The target is a GYD domain-containing protein from Nitrososphaerota, and the sequence shown may be one domain of it: MSSSHKLFGIFAIHSPESCPLNNAKSKEVFKEIHNKLQSNAVKYGVQEINGFYMSVLEHEWVILVKSNSAHDIEQLCIESGISSFNTVKIVPLTDYHDVLNRINQNQ
The binder is a nanobody, and the starting design reads: QVQLVESGGGLVRTGGSLRLSCAASGSISDDTLMKWYRQAPGLQREWIATIYNRDRIEYASSVEGRFTGSRENEETVYLYLNNLEPEDTAVYYCEVENLTTFDSYWGQGTQVTVSS

Predicted structure:
């Protein structure tokens, strides 16, 4: 595995009015998202989709992916339809133990 | 099977108020959403409100401030329609959706007509 592959969080939030559970247009997009995400992940070099979770109460999605480029993840979100009704943040994530280890190395 | 019955529709003048109710057969768990929709003639069904639990309610921007939802108990919700306008004329539907199974049930609707 390349050491450049990192875990990212895709944090997506939408309005109640645009929610796939409430909006027919968003529901149509939602039905295709998983298939498009899988196919576009290959196209944009996203190595792994580690989780895809939703909070209905908060209208928020959390998608965990491994990639070496936040830009590629942004394109993934656009072409997969995620960005059509969500505002998206792409955030690099570091495991707690990796941070702990680096703190301990500096001591 | 869950059956839903909406009631409380009618004819009112502009500026009037109505209270709609939706009664479900059987208990509705915490994992269940009760929703209100409306459909005017020739238009797509429009989401109006979602009642999550006793204190969490969301509204469409078109009705926010004029419509108020509430839950009376596990089987019954209300939608208070205030300051009604002719554009609010529609059949109003209740939906119950289970968050875990995604089973969804609809009532037959209740007609609201707002005269100018």
């Amino acid at each position: 595995m390349s050491s450049s592959h990192k875990l990212f969080g895709i944090f997506a939030i939408h309005s109640p009015e645009s929610c796939p559970l409430n909006n027919a247009k968003s529901k149509e997009v939602f039905k295709e998202i998983h298939n498009k995400l899988q196919s576009n992940a290959v196209k944009y070099g996203v190595q792994e989709i580690n989780g895809f979770y939703m909070s209905v109460l908060e209208h928020e999605w959390v998608i965990l992916v491994k990639s070496n480029s936040a830009h590629d993840i942004e394109q993934l979100c656009i072409e997969s339809g995620i960005s059509s009704f969500n505002t998206v943040k792409i955030v690099p994530l570091t495991d707690y133990h990796d941070v702990l280890n680096r703190i301990n190395q500096n001591q | 099977q869950v059956q839903l019955v909406e009631s409380g529709g009618g004819l009112v003048r502009t500026g009037g108020s109505l209270r709609l109710s939706c009664a479900a057969s059987g208990s509705i768990s915490d994992d269940t959403l009760m929703k209100w929709y409306r459909q005017a003639p020739g238009l797509q069904r429009e989401w109006i409100a979602t009642i999550y639990n006793r204190d969490r309610i969301e509204y469409a921007s078109s009705v926010e401030g004029r419509f108020t939802g509430s839950r009376e108990n596990e089987e019954t919700v209300y939608l208070y329609l205030n300051n009604l306008e002719p554009e609010d004329t529609a059949v109003y539907y209740c939906e119950v959706e289970n968050l875990t199974t995604f089973d969804s049930y609809w009532g037959q609707g209740t007609q609201v007509t707002v005269s100018s």

Residues are numbered sequentially along each chain, so the nanobody numbers follow no antibody scheme. Everything here, structures and binding outcomes alike, is the output of a prediction model, not a laboratory measurement.

Look at the site first. The target offers helix residues Pro16, Glu17 and Ala24, loop residues Leu21, Asn22, Val56, Leu57 and Glu58, and strand residue His59. That is a greasy surface with charged and polar groups among it. On the binder, Lys35 in CDR1 hydrogen-bonds to the target's Asn22, and framework Tyr37 to the backbone of Leu21. Framework Trp47 packs against Pro16, Glu17 and Asn22, while Ser61 hydrogen-bonds to Glu17 through both backbone and side chain. In CDR2, Tyr52 packs on Leu57 and hydrogen-bonds to His59; Arg56 bonds to the backbone of Leu57 and forms a salt bridge with the target's Glu58; the binder's own Glu58 packs on Pro16 and hydrogen-bonds to His59. In CDR3, Leu99 packs on Val56. This design is our first reference.

Start with glycine in place of Lys35 and aspartate in place of Glu97. Lys35 holds Asn22; Glu97, in CDR3, only grazes Leu21. Is this pair expected to increase the binder's affinity for the target?

Result: No; a decrease is expected. The model finds no dependable placement for the variant, so there are no new contacts to read. Glycine has no side chain to replace lysine's hydrogen bond, which probably matters, though the aspartate may contribute.

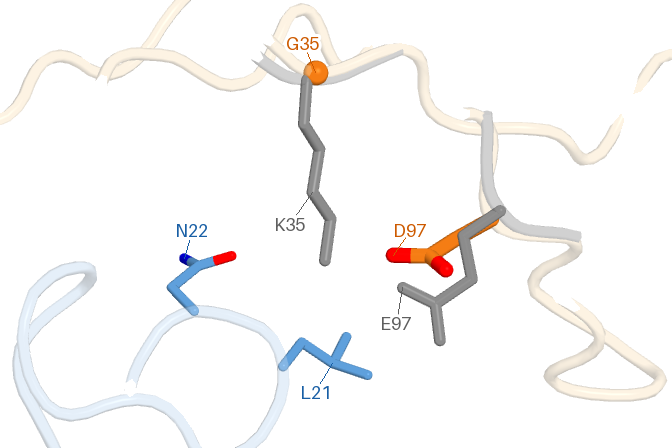
Glycine in place of Lys35 and aspartate in place of Glu97, near the target's Leu21 and Asn22, with old side chains gray, new ones orange and target residues blue. Each close-up shows one of several predicted models, with close polar atoms joined by dashes; the text goes by what most predictions agree on, which may be fewer bonds.

Now keep some polarity at 35: glutamine in place of Lys35, with valine in place of Leu99, the residue resting on Val56. True or false: this variant and the reference bind the target about equally?

Result: False; the variant is predicted to bind worse. Again its pose is too uncertain to give contacts. Glutamine is polar but uncharged and shorter than lysine, a possible reason; the smaller valine came along, so neither can be blamed alone.

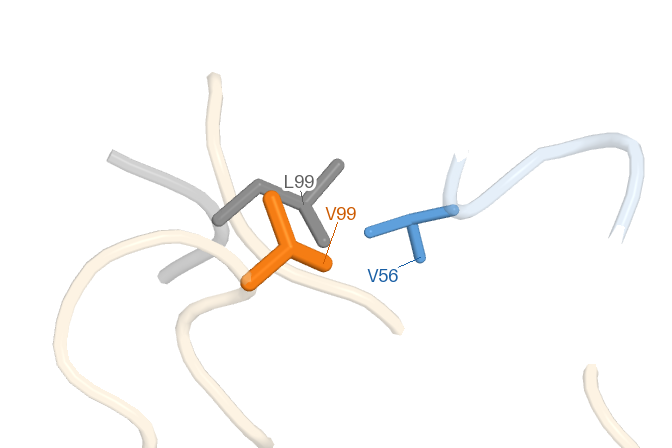
Valine in place of Leu99, beside the target's Val56.

Next, phenylalanine in place of both Leu33 and Arg56. Leu33, in CDR1, brushes Val56; Arg56 grips the Leu57 backbone and pairs with the target's Glu58. How do these replacements alter the interaction?

Result: The interaction is diminished, by prediction, and no trustworthy contacts emerge. Phenylalanine carries no charge, so it cannot restore the salt bridge; that is a likely cost, though the change at 33 is mixed in.

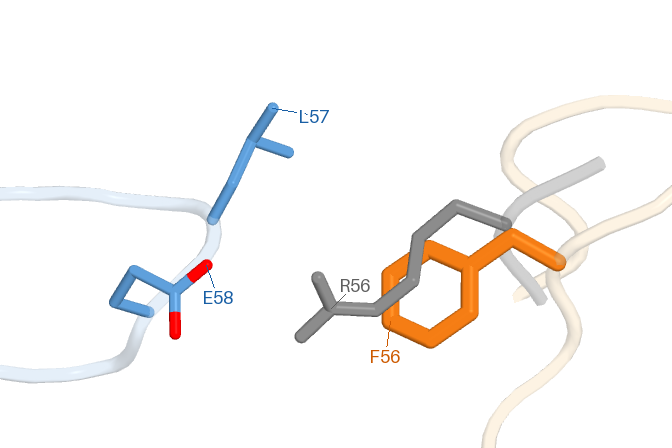
Phenylalanine in place of Arg56, facing the target's Leu57 and Glu58.

Consider four replacements together: leucine in place of Tyr52, proline in place of Arg56, phenylalanine in place of Glu58 and alanine in place of Leu99. The old residues supply the contacts to Leu57, Glu58, His59, Pro16 and Val56 described at the outset. Does this variant hold the target more firmly than the reference does?

Result: No, less firmly, the model predicts, with no reliable pose. The variant removes both charged CDR2 side chains, which plausibly hurts, but four simultaneous changes cannot be separated.

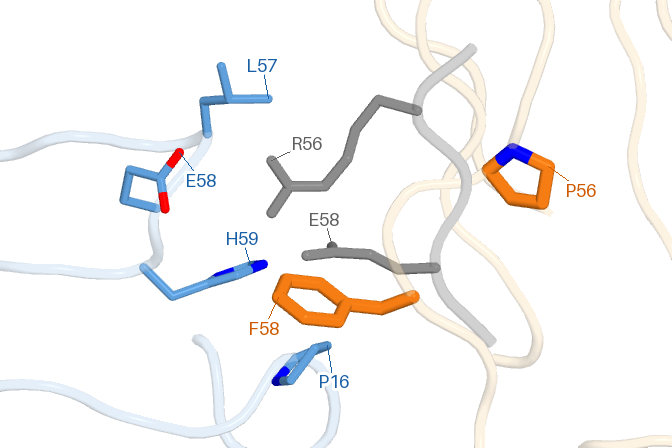
Phenylalanine in place of Glu58 and proline in place of Arg56, laid onto the reference's pose near the target's Pro16, Leu57, Glu58 and His59.

What about large aromatics: tyrosine in place of Arg56, tryptophan in place of Glu97 and tryptophan in place of Phe102? Arg56 has its two polar contacts, Glu97 grazes Leu21, and Phe102, in CDR3, has no steady contact. In what direction would this move binding?

Result: Downward, by prediction, and the contacts cannot be resolved. Tyrosine can hydrogen-bond but has no positive charge to offer the target's Glu58. The two tryptophans may also be at fault.

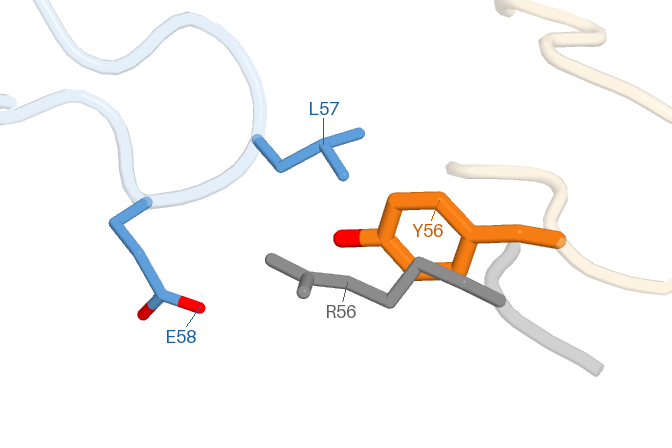
Tyrosine in place of Arg56, facing the target's Leu57 and Glu58.

Turn to serine in place of Asp30, phenylalanine in place of Met34 and leucine in place of Glu97. The first two positions, both in CDR1, make no steady contact with the target; Glu97 grazes Leu21. How would binding shift if the binder took on all three?

Result: It would probably strengthen, and by a large margin. All three replacements are carried forward into the new reference. Yet Ser30 and Phe34 still touch nothing steadily, and Leu97 still only grazes Leu21, so the contacts at these positions do not explain the gain. One inference is that an uncharged side chain suits the neighborhood of Leu21 better than glutamate.

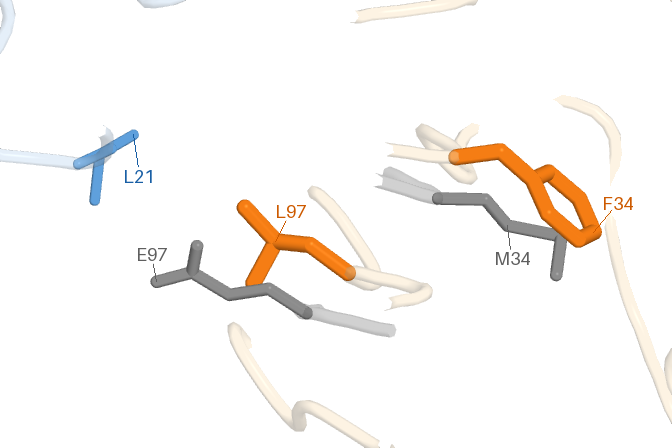
Leucine in place of Glu97 and phenylalanine in place of Met34, with the target's Leu21.

In this reference, Leu33 lightly touches Val56 and Leu57, the binder's Glu58 packs on Pro16 and His59 and hydrogen-bonds to His59, and Leu99 packs on Val56 and Leu57. Is a variant with glycine in place of Leu33, methionine in place of Glu58 and isoleucine in place of Leu99 expected to gain affinity?

Result: No; a large decrease is expected, and no confident arrangement survives. Methionine has neither glutamate's charge nor its hydrogen-bonding ability, a plausible loss at His59. The other two changes keep the cause open.

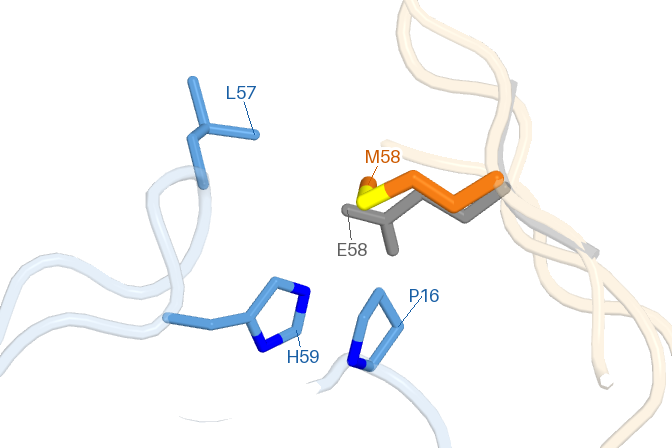
Methionine in place of Glu58, near the target's Pro16, Leu57 and His59.

Try smaller polar side chains: threonine in place of Arg56, which packs on Leu57 and pairs with the target's Glu58, and aspartate in place of the binder's Glu58, which reaches Pro16 and His59. True or false: variant and reference bind about equally?

Result: False; the variant is predicted to bind far worse, without a usable pose. Threonine lacks the positive charge. Aspartate keeps the negative charge on a shorter side chain, so length may matter at 58 too, but the pair does not isolate it.

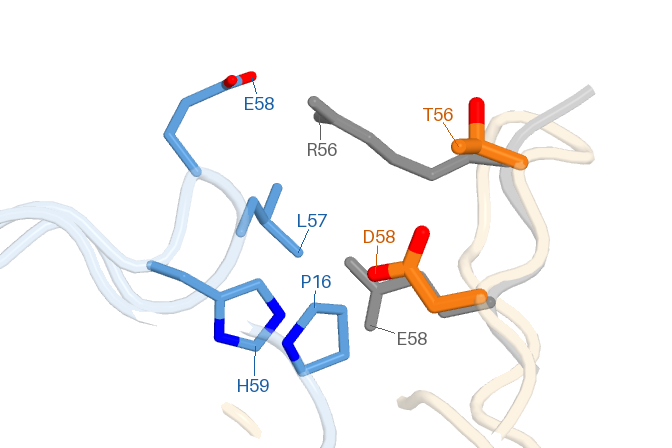
Aspartate in place of Glu58 and threonine in place of Arg56, laid onto the reference's pose near the target's Pro16, Leu57, Glu58 and His59.

Here are four modest changes: isoleucine in place of Leu33, threonine in place of Ile57, valine in place of Leu99 and leucine in place of Phe102. Leu33 brushes Val56 and Leu57, Ile57 touches nothing steadily, Leu99 packs on Val56 and Leu57, and Phe102 now packs on Leu21 and Val56. How is the interaction altered?

Result: It is enhanced, plainly, in the model's view, and all four replacements join the reference. Ile33 and Val99 keep their predecessors' contacts, and Thr57 still has none. Leu102 merely skims Val56, and the binder's Glu58 no longer packs on His59. Contacts are lost, not gained, so they do not account for the improvement.

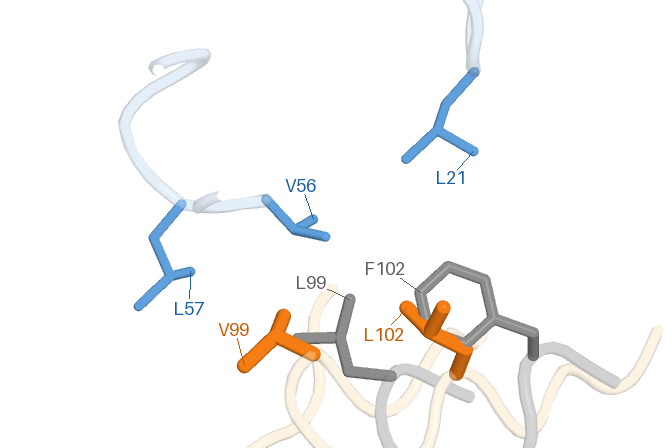
Valine in place of Leu99 and leucine in place of Phe102, near the target's Leu21, Val56 and Leu57.

From here, take tyrosine in place of Thr50, glutamate in place of Tyr52, and isoleucine in place of both Leu97 and Val99. Thr50, in CDR2, grazes Asn22; Tyr52 packs on Leu57 and bonds to His59; Leu97 grazes Leu21 and Val56; Val99 packs on Val56 and Leu57. Would this variant hold on more firmly?

Result: No, much less firmly, by prediction, and its contacts are unreadable. Glutamate puts a charge where Tyr52 met greasy Leu57, a likely mismatch, though only one change of four.

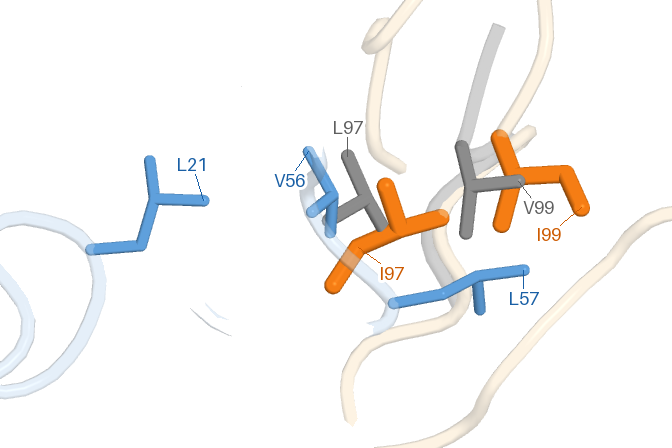
Isoleucine in place of Val99 and of Leu97, laid onto the reference's pose near the target's Leu21, Val56 and Leu57.

Suppose the polar anchors turn greasy: leucine in place of Lys35 and of Tyr52, valine in place of Arg56, and alanine in place of Leu102. Lys35 now hydrogen-bonds to both Asn22 and the Leu21 backbone; Tyr52 and Arg56 keep their bonds to His59, Leu57 and the target's Glu58; Leu102 skims Val56. Which way does binding move?

Result: Downward, and far, according to the model, which offers no steady pose. Leucine and valine cannot make the side-chain hydrogen bonds or salt bridge of the residues they replace, the probable core of the problem.

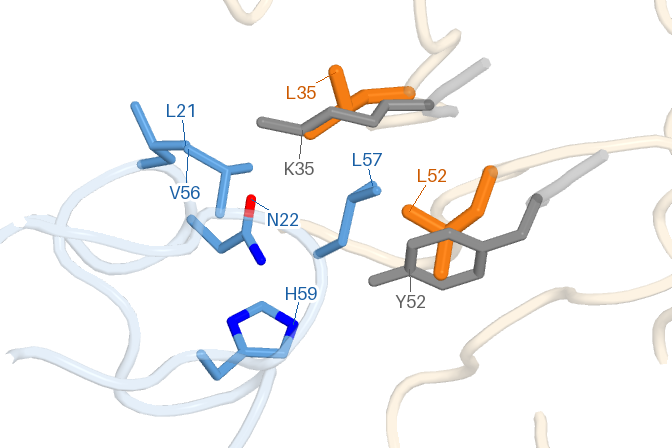
Leucine in place of Tyr52 and of Lys35, near the target's Leu21, Asn22, Val56, Leu57 and His59.

Now methionine in place of Ile33, isoleucine in place of Glu58 and methionine in place of Val99. Ile33 brushes Val56 and Leu57, the binder's Glu58 packs on Pro16 and bonds to His59, and Val99 packs on Val56 and Leu57. How would binding shift?

Result: It would likely weaken, and greatly, with no placement to trust. Isoleucine might suit Pro16 but cannot hydrogen-bond to His59 through its side chain. The methionines may add to the loss.

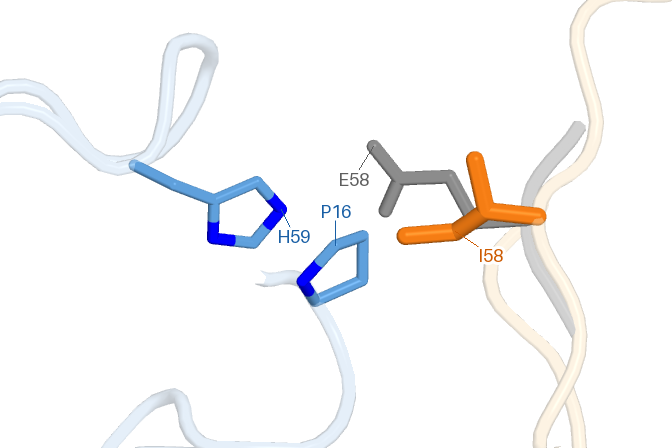
Isoleucine in place of Glu58, laid onto the reference's pose near the target's Pro16 and His59.

Next come histidine in place of Tyr52, phenylalanine in place of Arg56 and tryptophan in place of Val99. The old residues bond to His59, pair with the target's Glu58, and pack on Val56 and Leu57, respectively. Is affinity expected to rise?

Result: No; a decrease is expected. This time the contacts can be read. His52 only skims Leu57, Phe56 reaches nothing steadily, and Trp99 still packs on Val56 and Leu57, while Ile33 now packs on Leu57. The lost salt bridge at 56 is a reasonable suspect, since the greasy contacts persist.

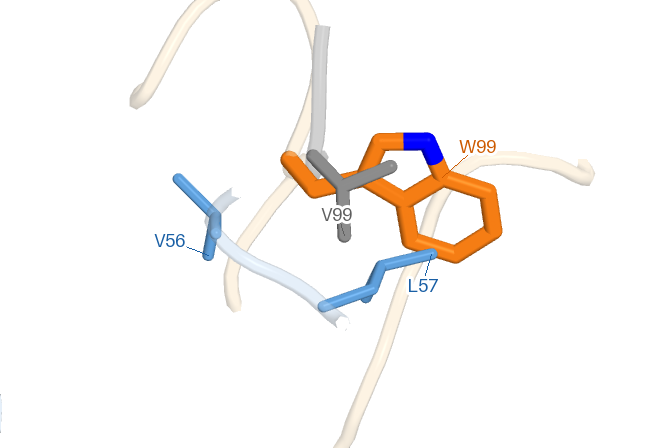
Tryptophan in place of Val99, against the target's Val56 and Leu57.

What if isoleucine sits in place of Tyr52, and lysine in place of Arg54? Tyr52 packs on Leu57 and hydrogen-bonds to His59; Arg54, also in CDR2, has no steady contact. True or false: this variant and the reference bind about equally?

Result: False; the variant is predicted to bind better, by a plain margin, and both replacements are carried forward. Ile52 only skims Leu57 and has lost the bond to His59, while Lys54 still touches nothing steadily. The contacts leave this gain unexplained.

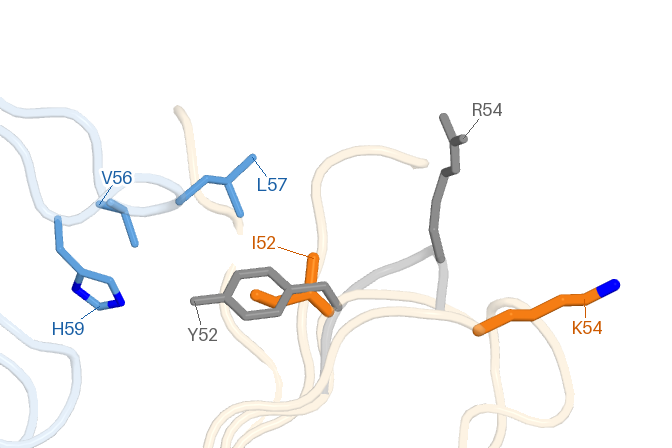
Isoleucine in place of Tyr52 and lysine in place of Arg54, near the target's Val56, Leu57 and His59.

With that reference, put proline in place of Glu58, which packs on Pro16 and bonds to His59, and glutamate in place of Val99, which packs on Val56 and Leu57. How is the interaction altered?

Result: It is strongly diminished, by prediction, and no firm pose remains. The variant removes a charge where His59 was being met and adds one where two greasy residues wait. Either could plausibly do harm.

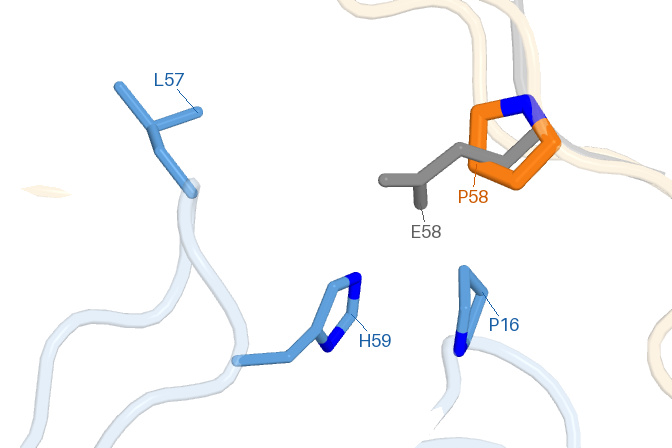
Proline in place of Glu58, laid onto the reference's pose near the target's Pro16, Leu57 and His59.

Consider isoleucine in place of Arg56, tyrosine in place of Leu97 and phenylalanine in place of Leu102. Arg56 holds the Leu57 backbone and the target's Glu58; Leu97 and Leu102 both skim Val56. Does the variant grip more firmly?

Result: No, far less firmly, the model suggests, and the contacts are lost to uncertainty. Isoleucine, like every other replacement seen at 56, lacks arginine's positive charge. The larger CDR3 side chains could also contribute.

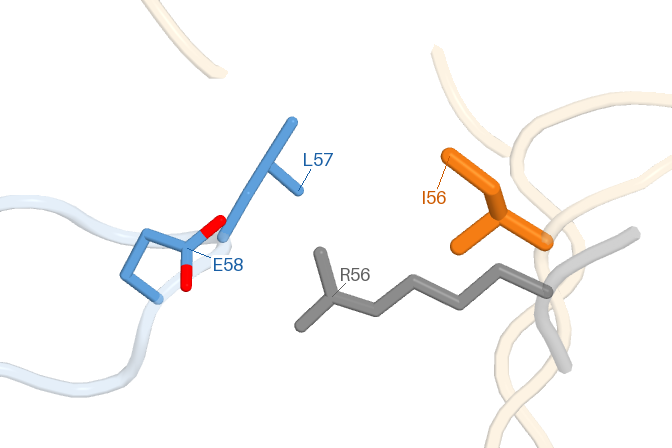
Isoleucine in place of Arg56, facing the target's Leu57 and Glu58.

Take glutamine in place of Ile33, histidine in place of Lys35 and valine in place of Thr50. Ile33 skims Leu57, Lys35 bonds to Asn22 and the Leu21 backbone, and Thr50 grazes Asn22. In what direction does binding go?

Result: Downward, by a large predicted step, with no clear pose. Histidine is shorter than lysine and may not replace its contacts, while glutamine brings polarity toward greasy Leu57. The three effects are not separable.

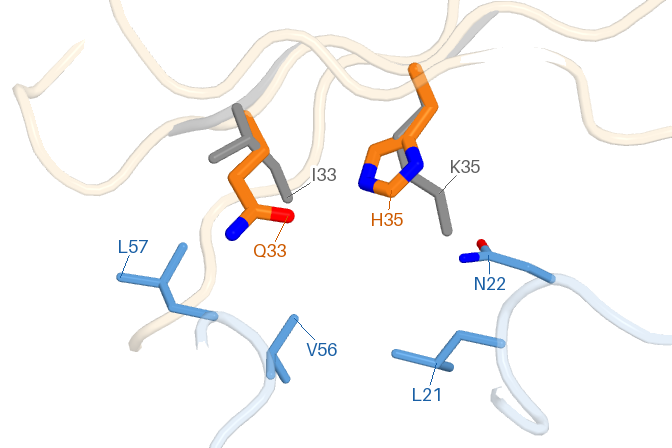
Histidine in place of Lys35 and glutamine in place of Ile33, laid onto the reference's pose near the target's Leu21, Asn22, Val56 and Leu57.

Finally for discussion, leucine in place of Ile33, proline in place of Ile52, tyrosine in place of Glu58 and glutamate in place of Leu102. Ile33 and Ile52 skim Leu57, Glu58 serves Pro16 and His59, and Leu102 skims Val56. How would binding shift?

Result: It would likely weaken, and severely, with no contacts that can be trusted. Glutamate sets a charge beside greasy Val56, and tyrosine gives up the one at 58; both are plausible costs.

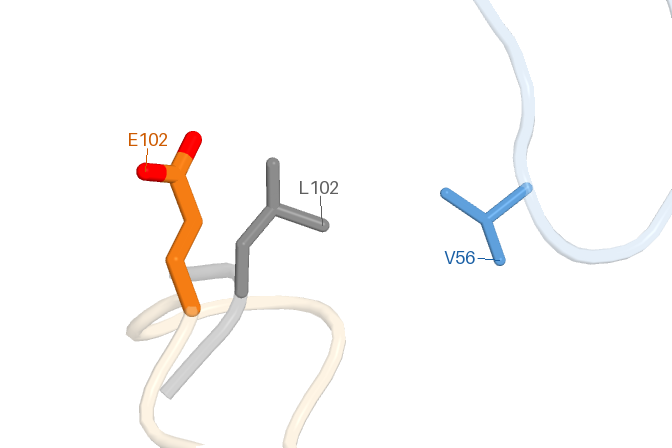
Glutamate in place of Leu102, laid onto the reference's pose beside the target's Val56.

The best design overall is therefore the reference set by isoleucine at 52 and lysine at 54, predicted to bind far better than the starting design, with a moderately confident interface: QVQLVESGGGLVRTGGSLRLSCAASGSISSDTIFKWYRQAPGLQREWIATIINKDRTEYASSVEGRFTGSRENEETVYLYLNNLEPEDTAVYYCEVLNVTTLDSYWGQGTQVTVSS

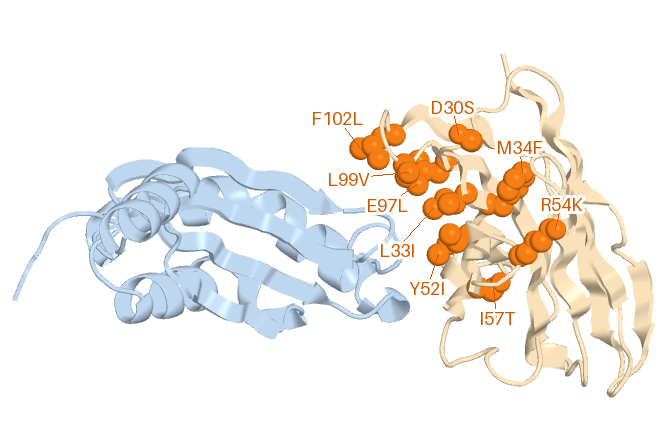
The whole complex of the best design, target pale blue and binder pale orange, with side chains that differ from the start as orange spheres.

So what does this target want from a binder? The predictions favor a long, positively charged side chain at 35, for Asn22 and the Leu21 backbone: glycine, glutamine, leucine and histidine all appear in losing variants. They favor arginine at 56, where no uncharged replacement succeeds, and glutamate at 58, where even aspartate appears only in a loser. Each of those losses came with other changes, so the case is consistent but not isolated.

Around Val56 and Leu57, they favor compact greasy side chains: valine at 99, isoleucine at 33 and 52, and leucine at 102. Valine at 99 also appears in an early loser, so its value may depend on its partners. Leucine at 97 fits the best design, beside Val56. Trp47 and Ser61 hold Pro16, Glu17 and Asn22 throughout the readable reference interfaces, but they were never varied; keeping them is the cautious choice.

What to avoid, on this evidence, is trading the charged anchors for greasy or shorter side chains, or placing charge against the Val56 and Leu57 patch. And keep one doubt in view: the variants that improved did so without gaining contacts at the changed positions, so counting contacts alone would have missed them.